# Substitutions in a minibinder against a T9SS type A sorting domain

The target is a T9SS type A sorting domain-containing protein from Poribacteria bacterium.

Target sequence: MEIEPKGKKHVKLGEIKKNQLLQNFPNPFNPETWIPFQLAETADVTIRIHTANGLLVRTLSLGTMAAGVYSTQSQAAYWDGCNDKGESVSSGVYFYTIDTGDFSATRKMLIRK

Starting binder: SEEEELAAEAYRLIRKIFKKTTNPSAKELLEKIYKMIENGYVKDNIEEILEILKVMLKEIEKQ

Predicted structure:
Amino acid sequence: MEIEPKGKKHVKLGEIKKNQLLQNFPNPFNPETWIPFQLAETADVTIRIHTANGLLVRTLSLGTMAAGVYSTQSQAAYWDGCNDKGESVSSGVYFYTIDTGDFSATRKMLIRK
Amino acid sequence: SEEEELAAEAYRLIRKIFKKTTNPSAKELLEKIYKMIENGYVKDNIEEILEILKVMLKEIEKQ
């Protein structure tokens, strides 16, 4: 188990070799955003997007990805603001969850059309 | 500790939301959040997790 500093993180530290879900950019967004993350080891990565009341909107299956930092527009996960039917979702708060099997994290994002 | 108190609040919110929702995907999300707390993966963002749970509860209570 990794031990982080006891204080709250108020500065994004580019810590290599740890699992982390990062703040999407842009945020707020319209209609699209990029979801950066870090992997400590090779993993099969899925990102799920839910409405604020927990309904599943979209599943992004990224497949097997090597350990590394996925922080640029060319590397980060991409969401076009559409549900699984290809329909644009409404303005509001959404949750995005990364799942690698052994690691999971959830953050929120805001669509403002 | 402050971390333990925040985790206890998060568990209370998870239980409350779990009782109020009938949506399987919401329950799956709550289970993943529960496991994140159990595994210590929320150490640096427990406050954001609490905010997410509070937002989720508020939205479910509107229904």
């Amino acid at each position: 188990m990794e031990i982080e500093p006891k204080g709250k993180k108020h500065v994004k530290l580019g810590e290599i070799k740890k699992n982390q879900l990062l703040q999407n950019f842009p945020n707020p967004f319209n209609p699209e955003t990029w979801i950066p993350f870090q992997l400590a080891e090779t993993a099969d990565v899925t990102i799920r997007i839910h409405t604020a009341n927990g309904l599943l909107v979209r599943t992004l299956s990224l497949g097997t990805m090597a350990a590394g930092v996925y922080s640029t527009q060319s590397q980060a996960a991409y969401w076009d603001g559409c549900n699984d039917k290809g329909e644009s979702v409404s303005s509001g708060v959404y949750f995005y969850t990364i799942d690698t099997g052994d690691f999971s994290a959830t953050r929120k994002m805001l669509i403002r059309k | 500790s402050e971390e333990e108190e925040l985790a206890a609040e998060a568990y209370r919110l998870i239980r409350k939301i779990f009782k109020k929702t009938t949506n399987p995907s919401a329950k799956e999300l709550l289970e993943k959040i529960y496991k994140m707390i159990e595994n210590g993966y929320v150490k640096d963002n427990i406050e954001e997790i609490l905010e997410i749970l509070k937002v989720m509860l508020k939205e479910i209570e509107k229904q």

Every structure and binding effect described here is a computational prediction, not a measurement.

## Trial 1: S25A + L29F

In the binder's second helix, S25 hydrogen-bonds to the backbone of target G54 and L56, and L29 rests against target H50. Changing both leaves predicted binding about the same, so the starting design remains the current lead. A25 loses the hydrogen bonds and touches target L55, while F29 reaches target F95 as well as H50. Added nonpolar contact may offset the lost bonds.

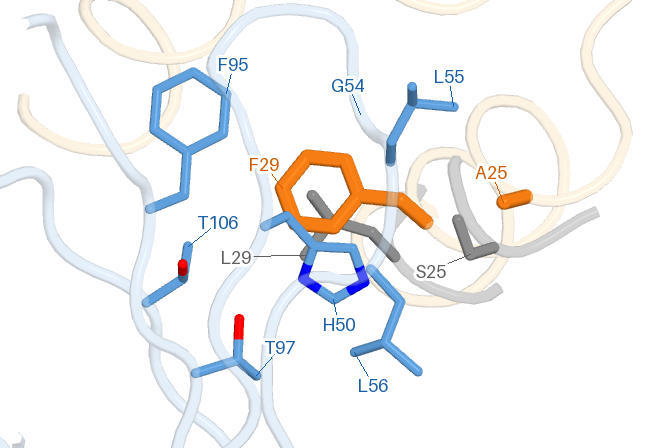
S25A + L29F near target H50, G54, L55, L56 and F95, with old side chains gray, new ones orange and target residues blue. The close-ups each come from a single predicted structure, whose polar contacts are dashed; the text follows the consensus of the predictions, so the two can differ.

## Trial 2: M36V + I52D

Binder M36, in helix 2, lies on target S104 and A105. I52, in helix 3, nestles among target F95, T106, R107 and K108. The pair is predicted to weaken binding greatly. V36 keeps only S104, and D52 touches F95 and forms a salt bridge with K108. That bridge probably cannot repay the cost of stripping water from a carboxylate beside an aromatic ring.

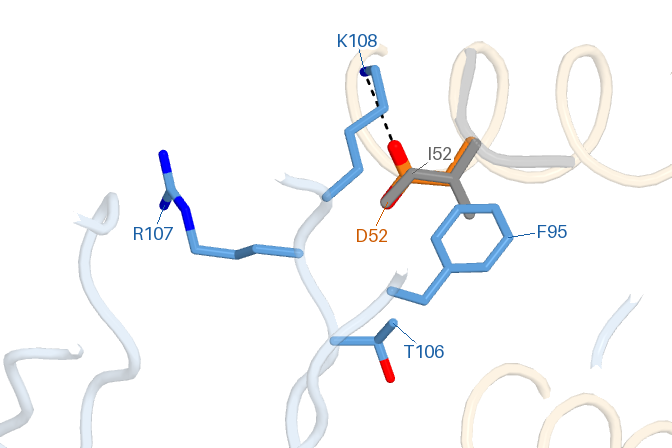
I52D by target F95, T106, R107 and K108, with the old binder overlaid on the new pose.

## Trial 3: N23Q + L29E

Binder loop residue N23 touches target L55, and L29 meets target H50. This variant is a far poorer predicted binder, with no reliable bound arrangement. A charge replacing the nonpolar leucine is a plausible cause, although N23Q may contribute.

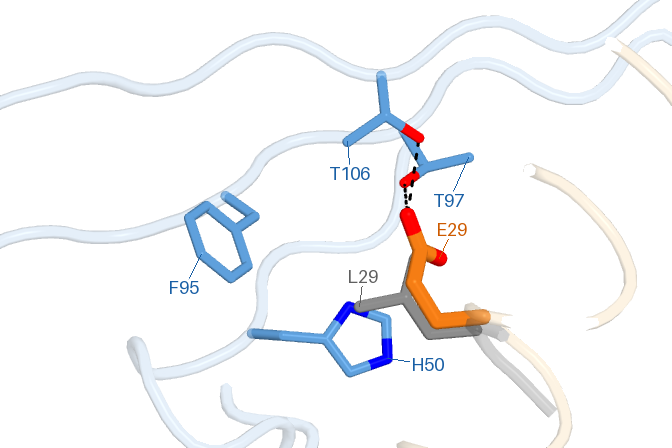
L29E with target H50, F95, T97 and T106.

## Trial 4: L29P + I60F

L29 is replaced again, along with I60, which touches target N53 from late in helix 3. Binding is predicted to be severely impaired, and the binder's placement becomes uncertain. Proline lacks a backbone NH and may distort helix 2, though the bulkier F60 could also interfere.

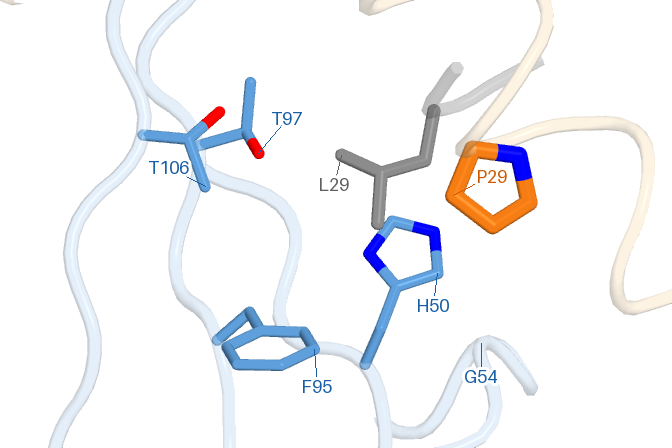
L29P with target H50, G54, F95 and T97.

## Trial 5: A26K + E51V

Binder A26, in helix 2, sits against target G54, their backbones hydrogen-bonded. E51, in helix 3, makes a salt bridge with target K108. The result is far inferior by the score and yields no trustworthy complex. Lysine may not fit where the backbones approach so closely, and valine offers K108 no polar partner.

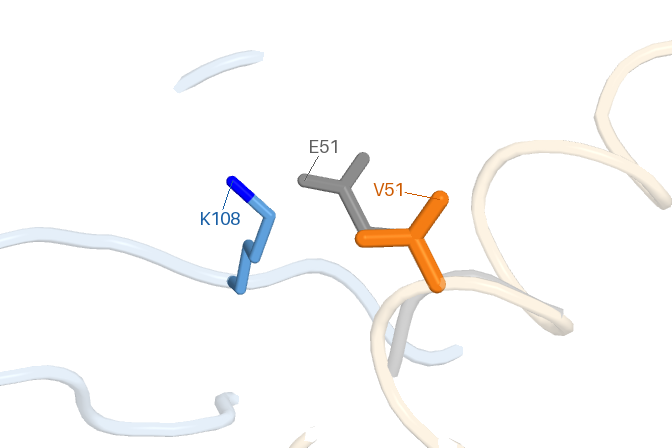
E51V beside target K108, with the variant overlaid on the earlier design's pose.

## Trial 6: D44Y + Q63T

Binder loop residue D44 forms a salt bridge with target K18, and the terminal Q63 only grazes target N53. Predicted binding hardly moves, and the current lead stands. Neither new residue holds a steady contact, suggesting that these peripheral interactions contribute little.

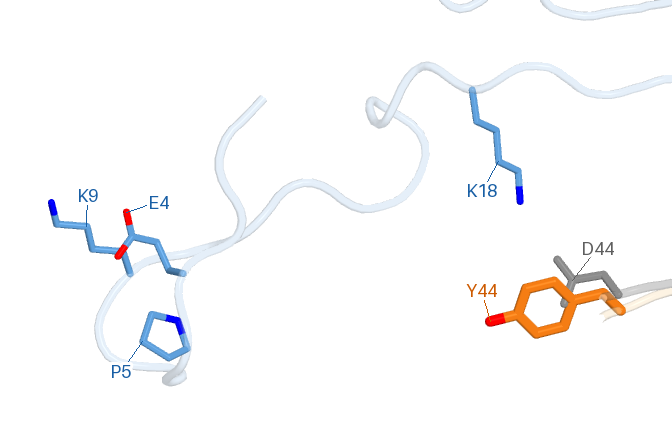
D44Y with target E4, P5, K9 and K18.

## Trial 7: N39K + E51S

Binder N39, in helix 2, has no persistent target contact, while E51 pairs with target K108. These substitutions are predicted to improve binding, and the variant becomes the current lead.

K39 also stays clear of the target. S51 hydrogen-bonds to K108, and binder E48 shifts its salt bridge from target R107 to K108. Binder I33 and V55 gain contacts with target T106 and V93, respectively. The smaller serine may let the helices settle closer, but the higher net positive charge could also matter.

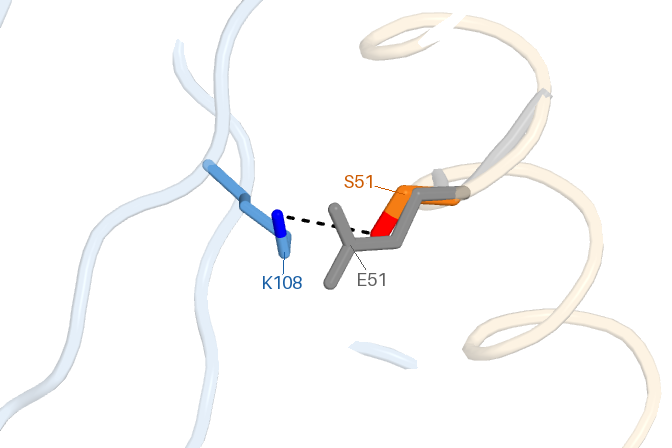
E51S beside target K108.

## Trial 8: S51Y + I52V

Binder S51 hydrogen-bonds to target K108, and I52 spans target F95 and T106 through K108. Together, the changes are predicted to weaken binding sharply. Y51 leans on K108 without the hydrogen bond, V52 retains only F95, and binder V55 loses target V93. A bulky ring next to a shortened side chain may seat helix 3 poorly.

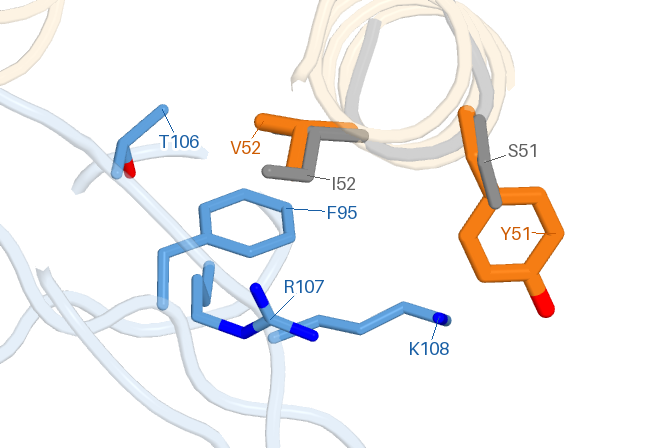
S51Y + I52V with target F95, T106, R107 and K108.

## Trial 9: N23D + V55I

Binder N23 touches target L55, while V55, in helix 3, covers target V93 and F95. The variant is a better predicted binder and takes over as the current lead.

D23 keeps its contact. I55 holds both of valine's partners and also reaches target K108, and binder N45 gains a hydrogen bond to the backbone of target T106. Isoleucine's extra carbon probably fills this nonpolar patch better. Aspartate could also help by stabilizing the start of helix 2.

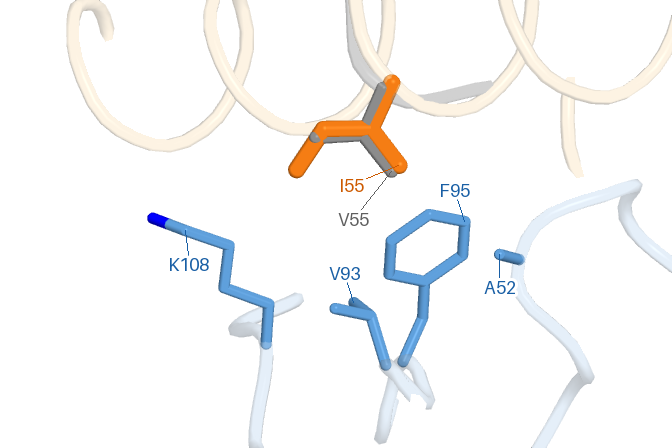
V55I with target A52, V93, F95 and K108.

## Trial 10: Y41F + I52V

Binder loop residue Y41 hydrogen-bonds to the backbone of target D102 and lies along D102 through S104. I52 still spans target F95 and T106 through K108. The pair is about level by the score and is not kept.

F41 has no steady contact, and V52 again keeps only F95. Since valine is tolerated here, trial 8's loss may reflect Y51, or I55 may now compensate for the smaller residue.

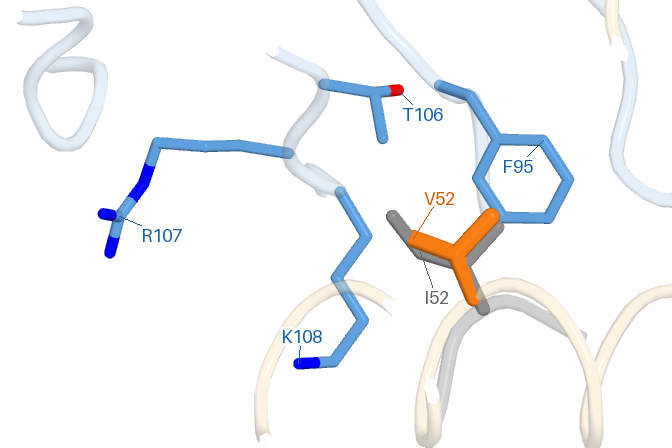
I52V with target F95, T106, R107 and K108.

## Trial 11: E48W + I52W

Binder E48, in helix 3, touches target R107 and binds K108 through a salt bridge and a backbone hydrogen bond. I52 sits a turn away, against target F95. Two tryptophans are predicted to impair binding heavily, and no dependable pose emerges. Their rings probably crowd the target's strand, and the salt bridge becomes impossible.

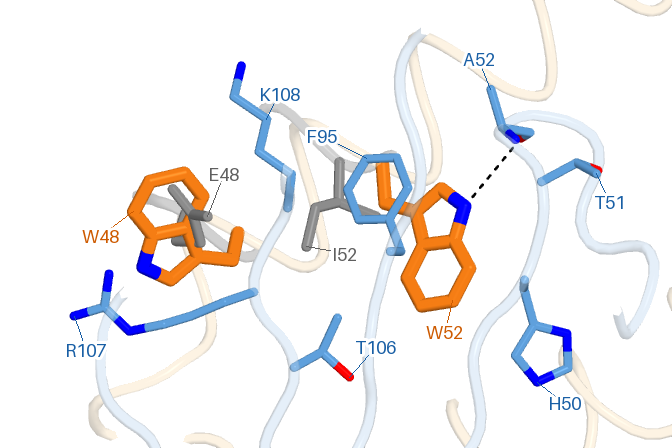
E48W + I52W near target H50, F95, T106, R107 and K108.

## Trial 12: I33R + Y41D

Binder I33, in helix 2, contacts target T106, and Y41 lies along target D102 through S104. This is a much poorer predicted binder. R33 hydrogen-bonds to target S104 and T106, but D41 loses contact, and binder M36, N45 and I52 each lose an interaction. Arginine may displace its neighbours, or aspartate may be repelled by D102.

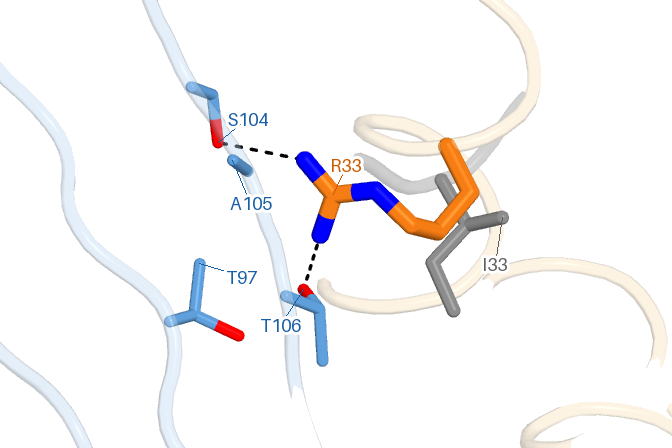
I33R with target T97, S104, A105 and T106.

## Trial 13: N45Q + S51D

Binder loop residue N45 hydrogen-bonds to the backbone of target T106, and S51 to target K108. Predicted binding is essentially unchanged, so the current lead stays. Q45 loses its bond, while D51 makes a salt bridge with K108. Either both effects are small or they cancel.

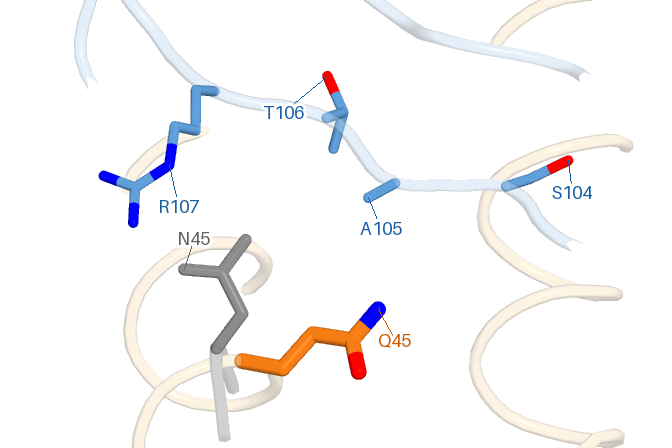
N45Q with target S104, A105, T106 and R107.

## Trial 14: M36Q + E59A

Binder M36 lies across target S104 through T106, and E59, in helix 3, touches target A52 and N53. The substitutions are predicted to strengthen binding, giving a new current lead.

Q36 hydrogen-bonds to S104 and T106, including the T106 backbone, while A59 keeps both of glutamate's contacts. An amide likely suits this hydroxyl-rich strand better than methionine does, and alanine removes a charge with no evident partner. Either could account for the gain.

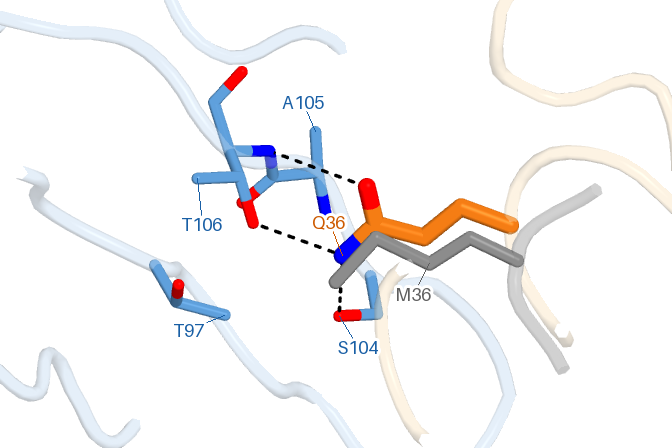
M36Q with target T97, S104, A105 and T106.

## Trial 15: A26L + Q36E

Binder A26 shares a backbone hydrogen bond with target G54, and Q36 bonds to target S104 and T106. By the score, the variant is greatly inferior. E36 preserves those bonds, but L26 loses the backbone bond, and binder D23 and S25 stop resting on target L55 and L56. Leucine may push this loop away, echoing A26K, although glutamate's charge could carry its own cost.

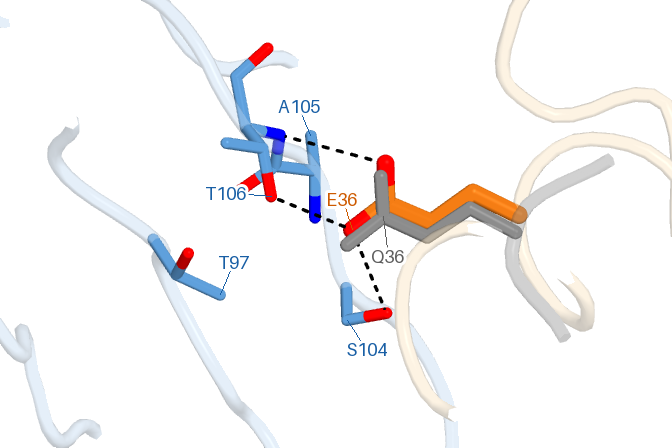
Q36E with target T97, S104, A105 and T106.

## Trial 16: I52K + A59G

Binder I52 abuts target F95 and T106 through K108, while A59 touches target A52 and N53. Binding is predicted to weaken drastically, with no credible pose. Lysine would bring positive charge to a nonpolar site near target R107 and K108, and glycine may loosen helix 3.

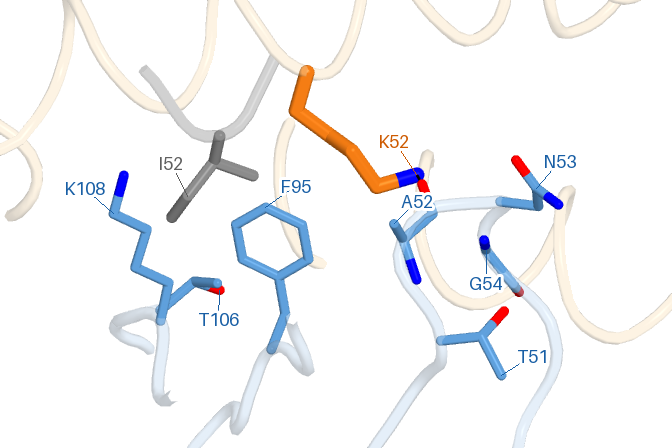
I52K with target A52, F95, T106 and K108.

## Trial 17: D23T + I52R

Binder D23 touches target L55, and I52 occupies its site beside target F95. This too is a far poorer predicted binder whose position is unresolved. Aspartate, lysine and arginine at 52 all accompany large losses, which suggests the site disfavors charge, though each came with a second substitution.

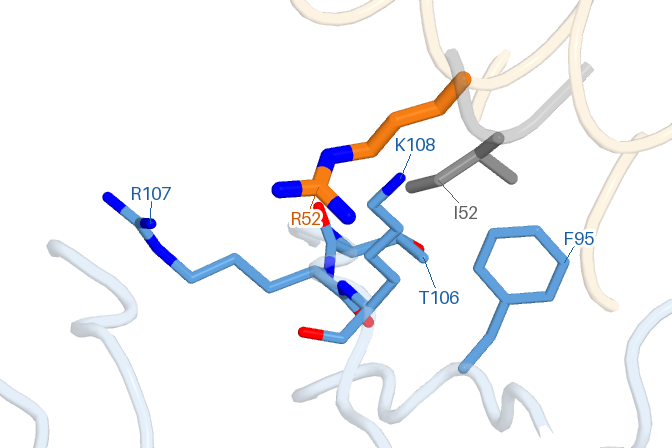
I52R with target F95, T106, R107 and K108.

## Trial 18: S25D + Y41P

Binder S25 bonds to the backbone of target G54 and L56, while Y41 contacts target D102 through S104. Predicted binding stays roughly even, and the pair is not carried forward. D25 keeps the L56 bond and touches target L55, while P41 loses contact. As in trial 10, tyrosine's interactions appear dispensable.

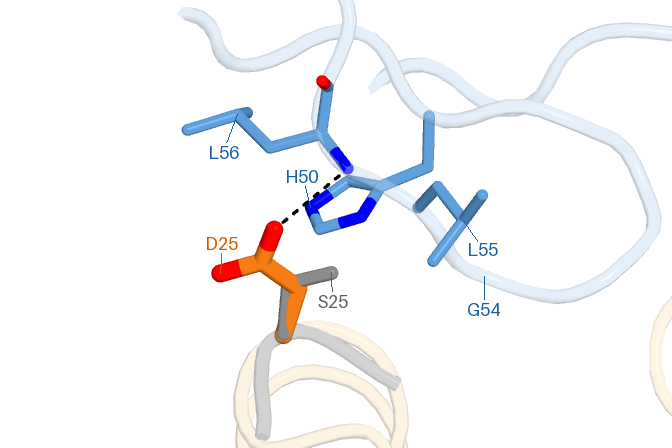
S25D with target H50, G54, L55 and L56.

## Trial 19: S51R + A59E

Binder S51 hydrogen-bonds to target K108, and A59 touches target A52 and N53. The pair is predicted to impair binding. R51 puts a like charge beside K108, and binder E48 loses its contact with target R107 and its bond to the K108 backbone. Repulsion is a likely cause, but restoring E59, with its contacts unchanged, may also undo part of trial 14's gain.

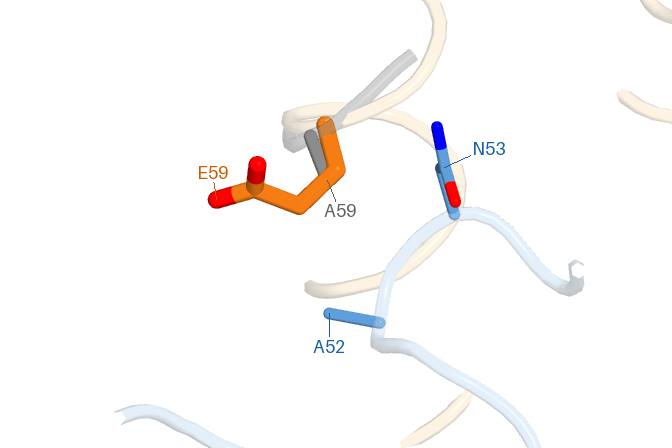
A59E with target A52 and N53.

## The final design and what the target wants

The best design comes from trial 14 and carries N23D + M36Q + N39K + E51S + V55I + E59A. It is a far better predicted binder than the start, with a confidently modelled interface.

Final binder: SEEEELAAEAYRLIRKIFKKTTDPSAKELLEKIYKQIEKGYVKDNIEEILSILKIMLKAIEKQ

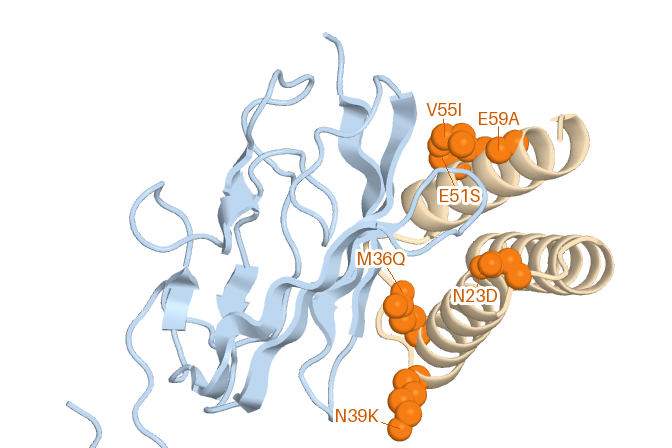
The final complex, with the target pale blue, the binder pale orange and side chains that differ from the start as orange spheres.

The predictions favor a nonpolar centre, with binder I52, I55 and M56 covering target F95, and I55 extending to V93. Position 52 suits isoleucine and can tolerate valine, while position 29 accepts leucine or phenylalanine against target H50.

Around that centre, they favor close-fitting partners: binder A26 against target G54, Q36 bonding to target S104 and T106, and A59 by target A52 and N53. Target K108 is well served by binder E48 and a small polar residue, serine or aspartate, at 51. Binder positions 25, 41, 44, 45 and 63 appear more forgiving.

The predictions argue against charge at binder positions 29, 33 and 52, proline within helix 2, larger residues at 26, tryptophans at 48 and 52, and tyrosine or arginine at 51. Because the substitutions came in pairs, these preferences for individual positions remain inferences.